# Fitting a nanobody to the charged helices of SUI1

Translation initiation factor SUI1 from Nitratifractor poses a problem of mixed chemistry. At this site, glutamates, arginines and lysines share the surface with prolines and leucines, so a binder must accommodate both signs of charge while finding nonpolar surface to cover. The structures and binding effects here are a prediction model's presumably sensible guesses, and none is measured.

Target sequence: MFEIGAKIDAGWSSDNKQKKKSKSSEDALPPEKHTLKIRLEKRRGKWVTLCSPFRLPREEKSRLLSSLKKELGCGGTFKEETLELQGKRSEELRQALKQRGFSKTN

Starting nanobody: QVQLVESGGGLVQAGGSLRLSCAASGFTISNSYAAWYRQAPGKEREWVAAIHASGGSTKYADSVKGRFTISRDNAKNTVYLQMNSLKPEDTAVYYCYVLSYRVYWGQGTQVTVSA

Computed backbone of the complex, before any changes:
């Protein structure tokens, strides 16, 4: 809900707090409209596979992450628009994303 | 038991309408991405329409904009594709797709549009 307790009488700008800001759901793309870059990083001696940028609502990122972790048998997380998976999984991830409609990857 | 079941396909004349349904059981679709794909003979499967989880924003392939409408009925756990002003090039097997804790595909339903 919203309301700061202070109401500006008849103020047009008082609705700024209630204005819907651009959200990832409004800017969301179907998988086929994503252009994703998969890359590897070494962190504290361990490999991490990264993929970005996703334009999806939070709920969809959560579902995607869960489905990928289950299929690939690894840990991972989403940080903002970047998917991070444990290990060197570039080709596995590319194929799993393709199966989910993310056909444009590097 | 988890499944997607499509229905509503059939034969229709050009200019006609069909409504496809995709009923989910064993999971809730309201917080999942859902989409329709189609595959014509000799062609690769192509994305047609999608409805996003949050807010339910919808997206369409250029070839169907203004003619097709995707929607979701959360009470019935079902996704729909209303297809109007059908053209022979819309002839294809239509597949429902849902991304939840895993990927789900329906079995496909045939849509045939005669000239």

Numbering is sequential along each chain, with no antibody scheme. Target residues are labelled as such, and all others are the binder's. Each step edits the incumbent, the best design so far.

## Step 1: N31K and L99W

With N31K and L99W, predicted affinity falls sharply. N31 in CDR1 grazes target E59 and R63, while L99 in CDR3 rests against target L64. The variant cannot be placed reliably, so its contacts are unknown. Tryptophan may be too bulky, or target R63 may repel the lysine.

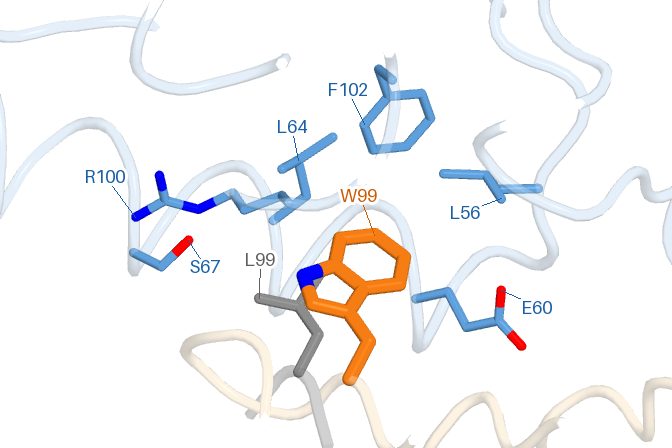
L99W near target L64 and R100, with the old side chain gray, the new one orange and target residues blue. Here and below, any dashes link polar atoms that lie close in one sampled model; the text counts only contacts that most of the models share.

## Step 2: Y33T and S57N

Y33T with S57N comes out far behind in the prediction. Y33 in CDR1 lies against target P30, P31 and E60, and S57 in CDR2 hydrogen-bonds to the backbone of target S25. No dependable pose emerges. Aromatic rings fit well against prolines, and threonine may be too small to substitute.

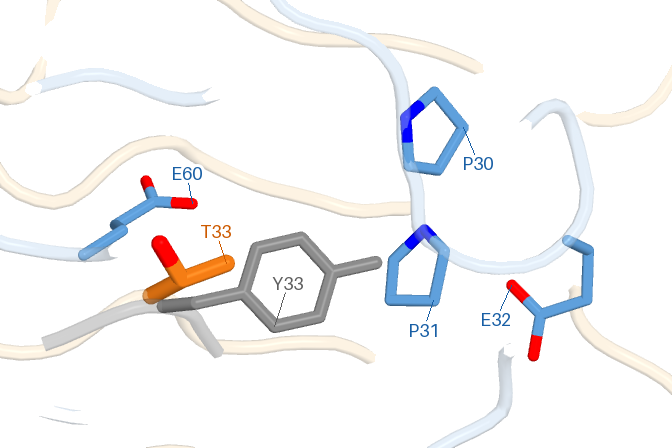
Y33T overlaid on the earlier pose, beside target P30, P31 and E60.

## Step 3: N31D and S57G

N31D and S57G raise predicted affinity, and both enter the incumbent. D31 now sits against target E59 and forms a backbone hydrogen bond with target R63, whereas G57 gives up the bond to target S25. Aspartate may suit the nearby arginine despite the neighboring glutamate, although neither edit is tested alone.

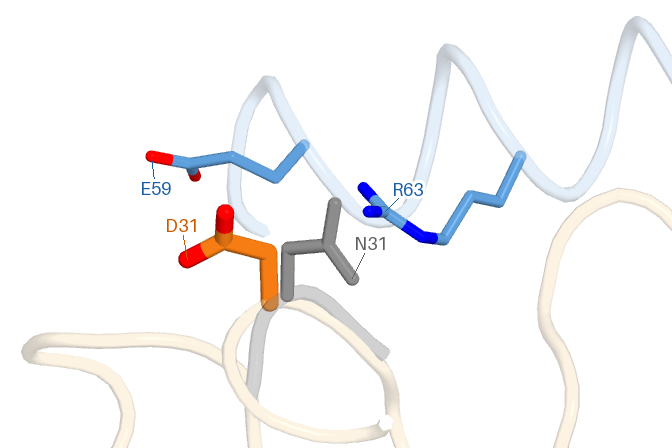
N31D beside target E59 and R63.

## Step 4: D31A and L99Y

D31A plus L99Y is predicted to destabilize the complex greatly, leaving no trustworthy pose. Alanine removes the carboxylate near target R63, and tyrosine puts a larger, polar-tipped ring where leucine meets target L64. Either could be responsible.

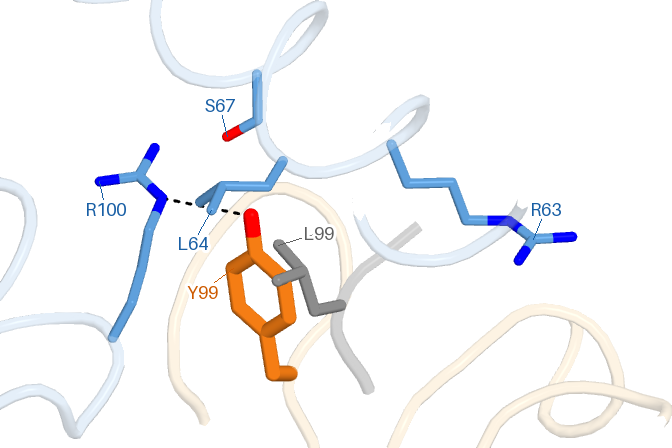
L99Y among target R63, L64, S67 and R100.

## Step 5: A53R and Y101L

The modelled interface deteriorates badly with A53R and Y101L. In the incumbent, A53 in CDR2 nestles against target P57 and E60, with a backbone hydrogen bond to the latter, and Y101 in CDR3 leans on target R63 and S66. The variant's placement is uncertain, but arginine may simply overfill alanine's space.

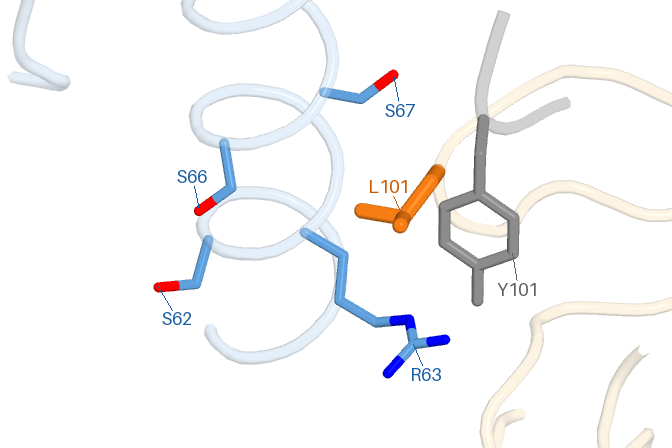
Y101L near target R63 and S66.

## Step 6: S32R and Y101I

Predicted affinity falls with S32R and Y101I. S32 in CDR1 hydrogen-bonds to target R63, while R32 presses a like charge against it, which is probably costly. I101 trades tyrosine's contacts for a backbone hydrogen bond with target S67 and contact with target K70. L99 also loses its hold on target L64.

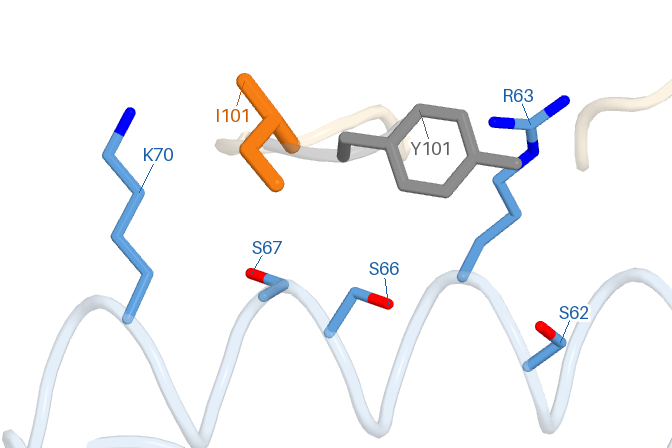
Y101I alongside target R63, S66, S67 and K70.

## Step 7: A53K and V103E

A53K and V103E put the design far behind in the prediction. A53 touches target E60 and V103 in CDR3 touches target R100, so both new charges look complementary, yet no reliable pose results. Compact nonpolar contact may matter more here than charge pairing.

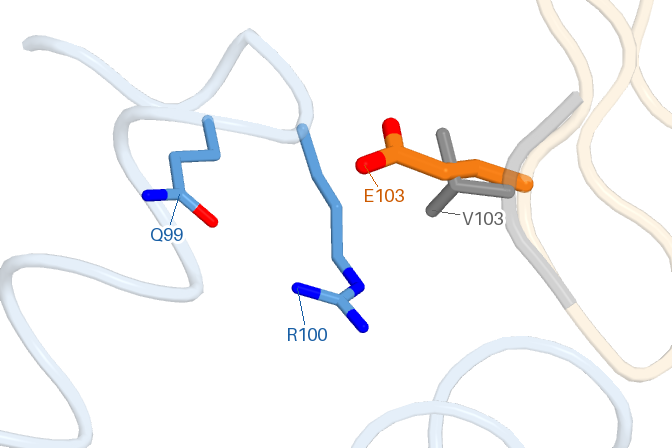
V103E overlaid on the earlier pose, beside target Q99 and R100.

## Step 8: S32N and Y101D

With S32N and Y101D the modelled interface improves, and both edits are carried forward. D101 exchanges tyrosine's contacts with target R63 and S66 for a salt bridge to target K70. N32 only brushes target R63, losing serine's hydrogen bond. The salt bridge is a plausible gain, but the edits' contributions cannot be separated.

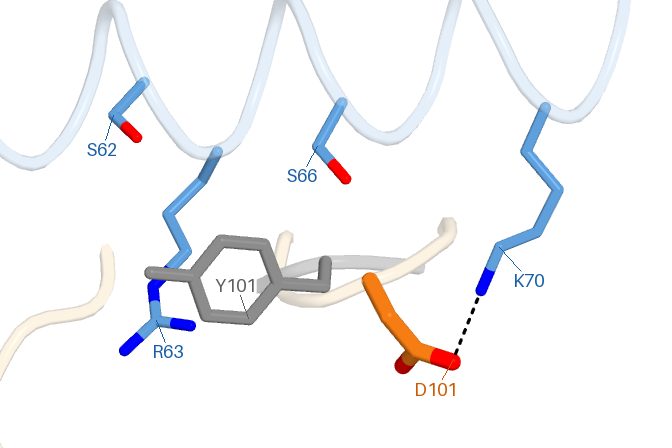
Y101D near target R63, S66 and K70.

## Step 9: Y33R and S54G

Y33R with S54G sends predicted affinity steeply down, and the model finds no convincing arrangement. Arginine might pair with target E60, but it sacrifices the ring lying against target P31. S54 in CDR2 only skims target P57 and E59, though glycine could loosen its loop.

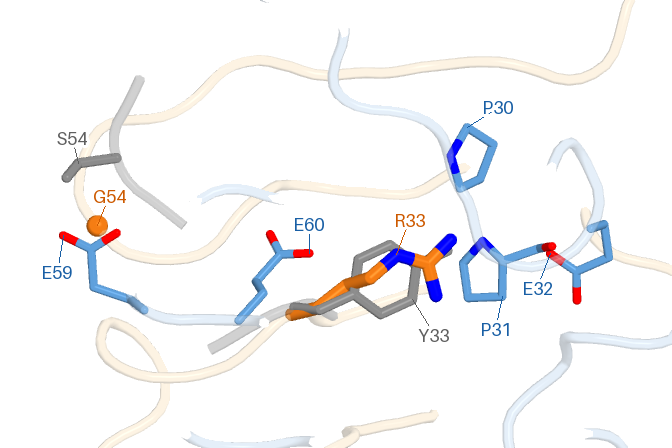
Y33R and S54G overlaid on the earlier pose, near target P31, E59 and E60.

## Step 10: Y33W and H52D

Y33W and H52D are predicted to destabilize the complex severely. The binder adopts a different pose, in which W33 covers target P30, P31 and E32 and hydrogen-bonds to the last. H52 in CDR2 contacts target A28 and L29 and hydrogen-bonds to target E60, but D52 has no lasting partner, perhaps because that glutamate repels it.

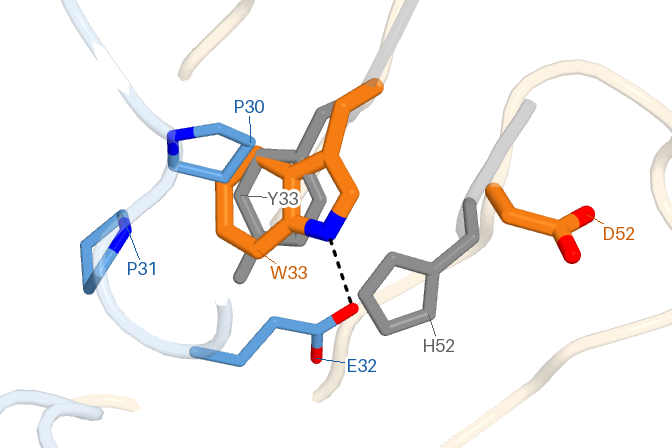
Y33W and H52D with target P30, P31 and E32, the old binder overlaid on the new pose.

## Step 11: Y33W and K59L

Pairing Y33W with K59L lowers predicted affinity drastically, with no credible pose. K59 in CDR2 lies along target P30 and hydrogen-bonds to the backbone of target A28, a bond leucine's side chain cannot make. Tryptophan may also fit poorly in tyrosine's place by target P31 and E60.

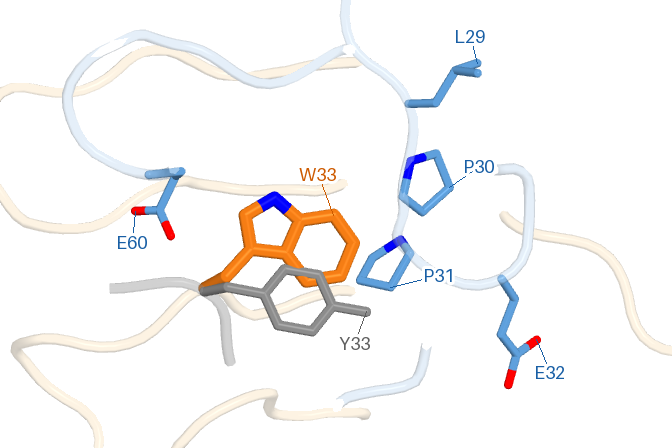
Y33W beside target P30, P31, E32 and E60.

## Step 12: G55K and G56L

G55K and G56L come out far behind in the prediction. These CDR2 glycines lightly touch target E26, A28 and P57. K55 finds no stable contact, while L56 meets target P57, and both L56 and K59 gain backbone-mediated hydrogen bonds to target S25. The contacts do not explain the loss; the loop may need glycine's conformational freedom.

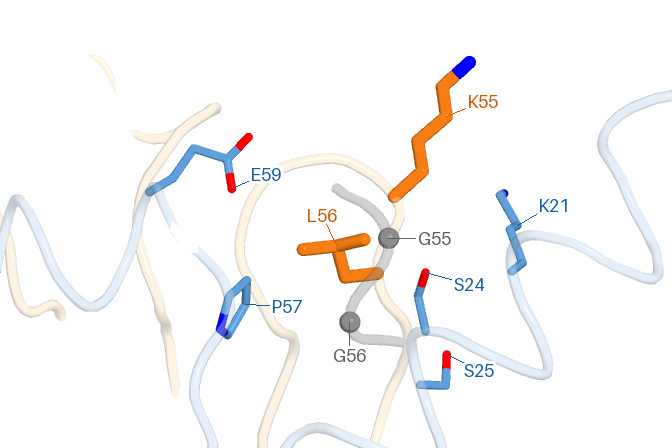
G55K and G56L near target S25 and P57, the old binder overlaid on the new pose.

## Step 13: L99T and S100G

Under L99T and S100G, the modelled interface deteriorates greatly. T99 leaves target L64 and merely grazes target R100, and G100 loses serine's faint contact with target R63 and S67. New contacts appear elsewhere, but Y33 parts from target E60, W47 from target E32 and K59 from target A28. Trimming these CDR3 side chains seems to disturb the wider fit.

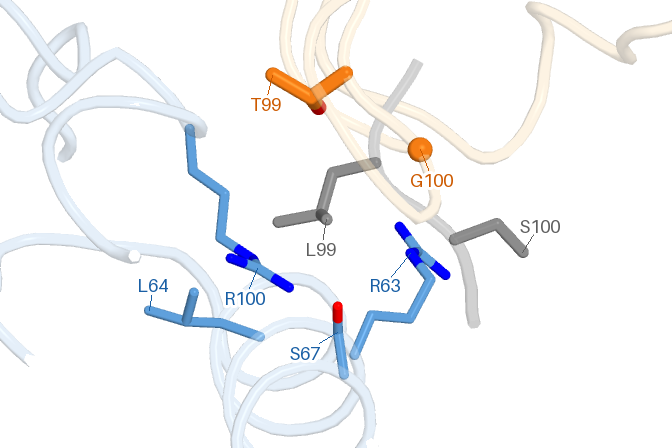
L99T and S100G among target R63, L64, S67 and R100.

## Step 14: Y33A and S54N

Predicted affinity drops heavily with Y33A and S54N, and the binder's position is unresolved. Alanine strips away the ring covering target P31 and E60, a likely cost, while asparagine adds bulk near target P57.

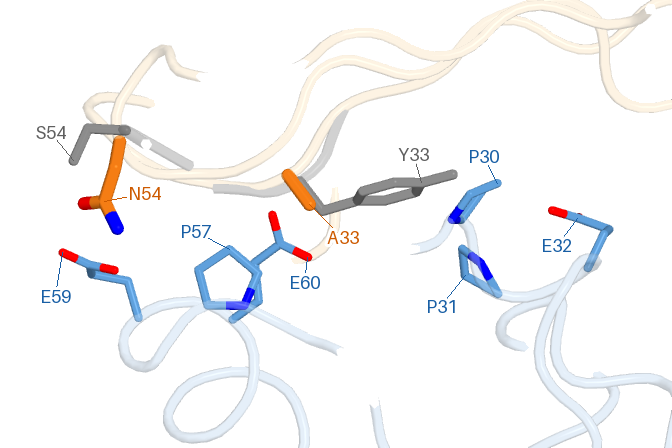
Y33A and S54N overlaid on the earlier pose, near target P31, P57 and E60.

## Step 15: Y33P and V103I

Y33P plus V103I is expected to destabilize the complex strongly. No reliable structure shows why. Proline removes the aromatic contact with target P31 and constrains the backbone, while the milder enlargement beside target R100 cannot be judged separately.

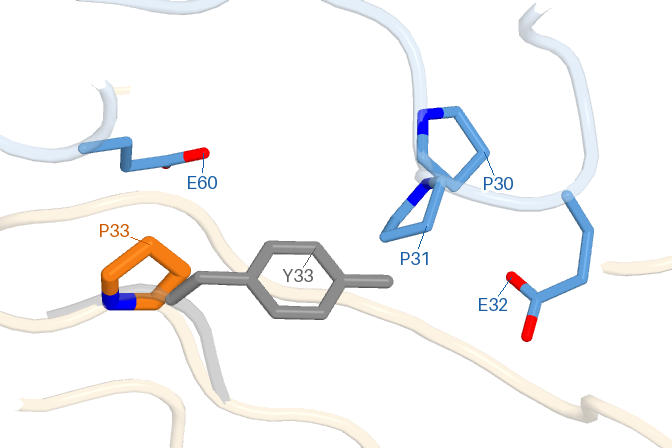
Y33P overlaid on the earlier pose, beside target P30, P31 and E60.

## Step 16: D31K and G55D

D31K with G55D finishes far behind in the prediction. K31 swaps contact with target E59 for a backbone hydrogen bond with target R63, which N32 now also bonds. D55 hydrogen-bonds to target S25, where glycine only brushed target E26. These gains leave the result unexplained, though charge repulsion or the loss of glycine could outweigh them.

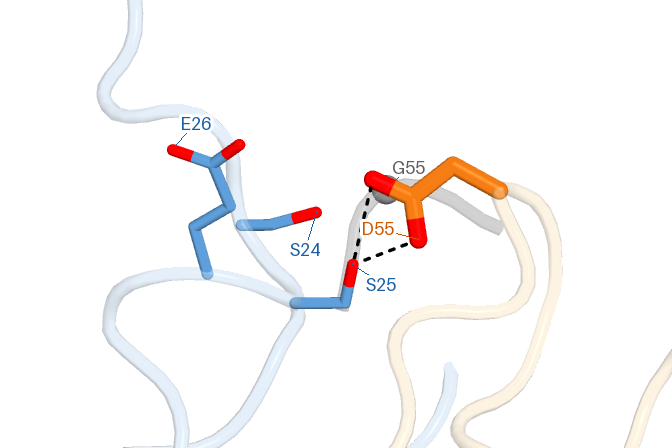
G55D beside target S24, S25 and E26.

## Step 17: N32S and L99F

N32S and L99F cause a large fall in predicted affinity. Position 32 still just skims target R63. F99 keeps the contact with target L64 and reaches target S67 and R100, but D101's salt bridge to target K70 disappears. The larger ring may displace CDR3.

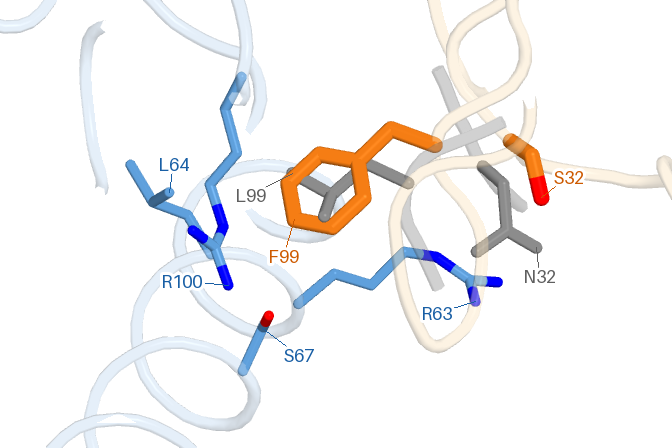
L99F and N32S among target R63, L64, S67 and R100.

## Step 18: A53D and S54H

A53D and S54H make the modelled interface much worse, without a dependable pose. Aspartate places an acid where alanine fits against target E60, inviting repulsion, and histidine may crowd target P57 and E59.

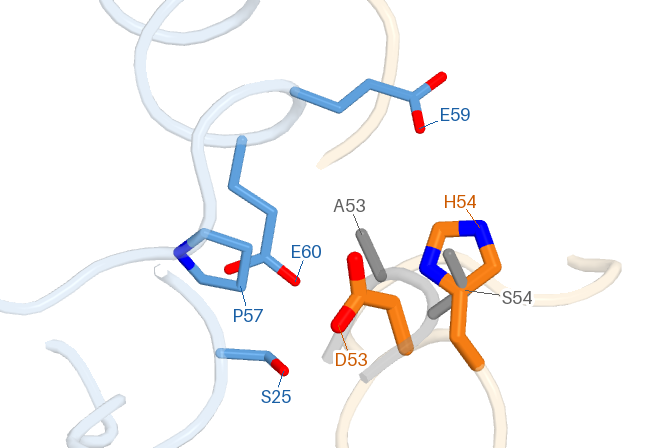
A53D and S54H near target P57, E59 and E60.

## What this target wants

The best design comes from step 8. It carries N31D, S32N, S57G and Y101D, and is far ahead of the start in the prediction, with a confidently modelled interface.

Final nanobody: QVQLVESGGGLVQAGGSLRLSCAASGFTISDNYAAWYRQAPGKEREWVAAIHASGGGTKYADSVKGRFTISRDNAKNTVYLQMNSLKPEDTAVYYCYVLSDRVYWGQGTQVTVSA

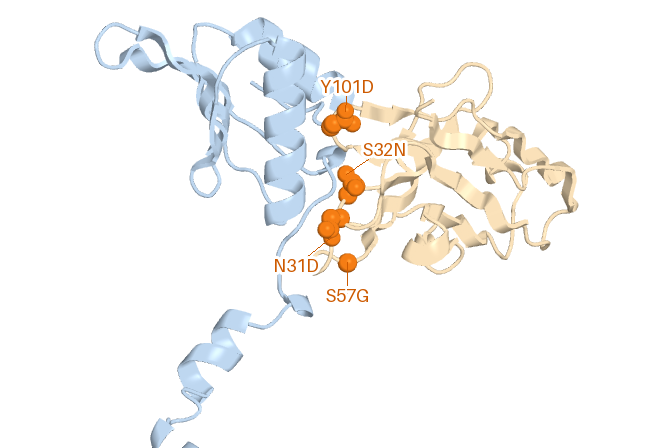
The final complex, with the target pale blue, the binder pale orange and side chains that differ from the start as orange spheres.

The predictions favor keeping the central contacts: tyrosine at 33 against target P31 and E60, histidine at 52 and a small alanine at 53 against target E60, and lysine at 59 bonding to target A28. Leucine at 99 appears well sized for target L64. Framework Y37 and W47 engage target E32, while Y97 and V103 meet target R100, though of these four only V103 is ever edited.

Around that core, the predictions favor aspartate at 31 near target R63 and at 101 opposite target K70, accompanied by N32 and G57. They disfavor designs that replace Y33, put a charge at 53, enlarge or shrink L99, add positive charge at 31 or 32, or give up the glycines at 55 and 56. Because every edit comes paired with another, these single-position preferences remain inferences.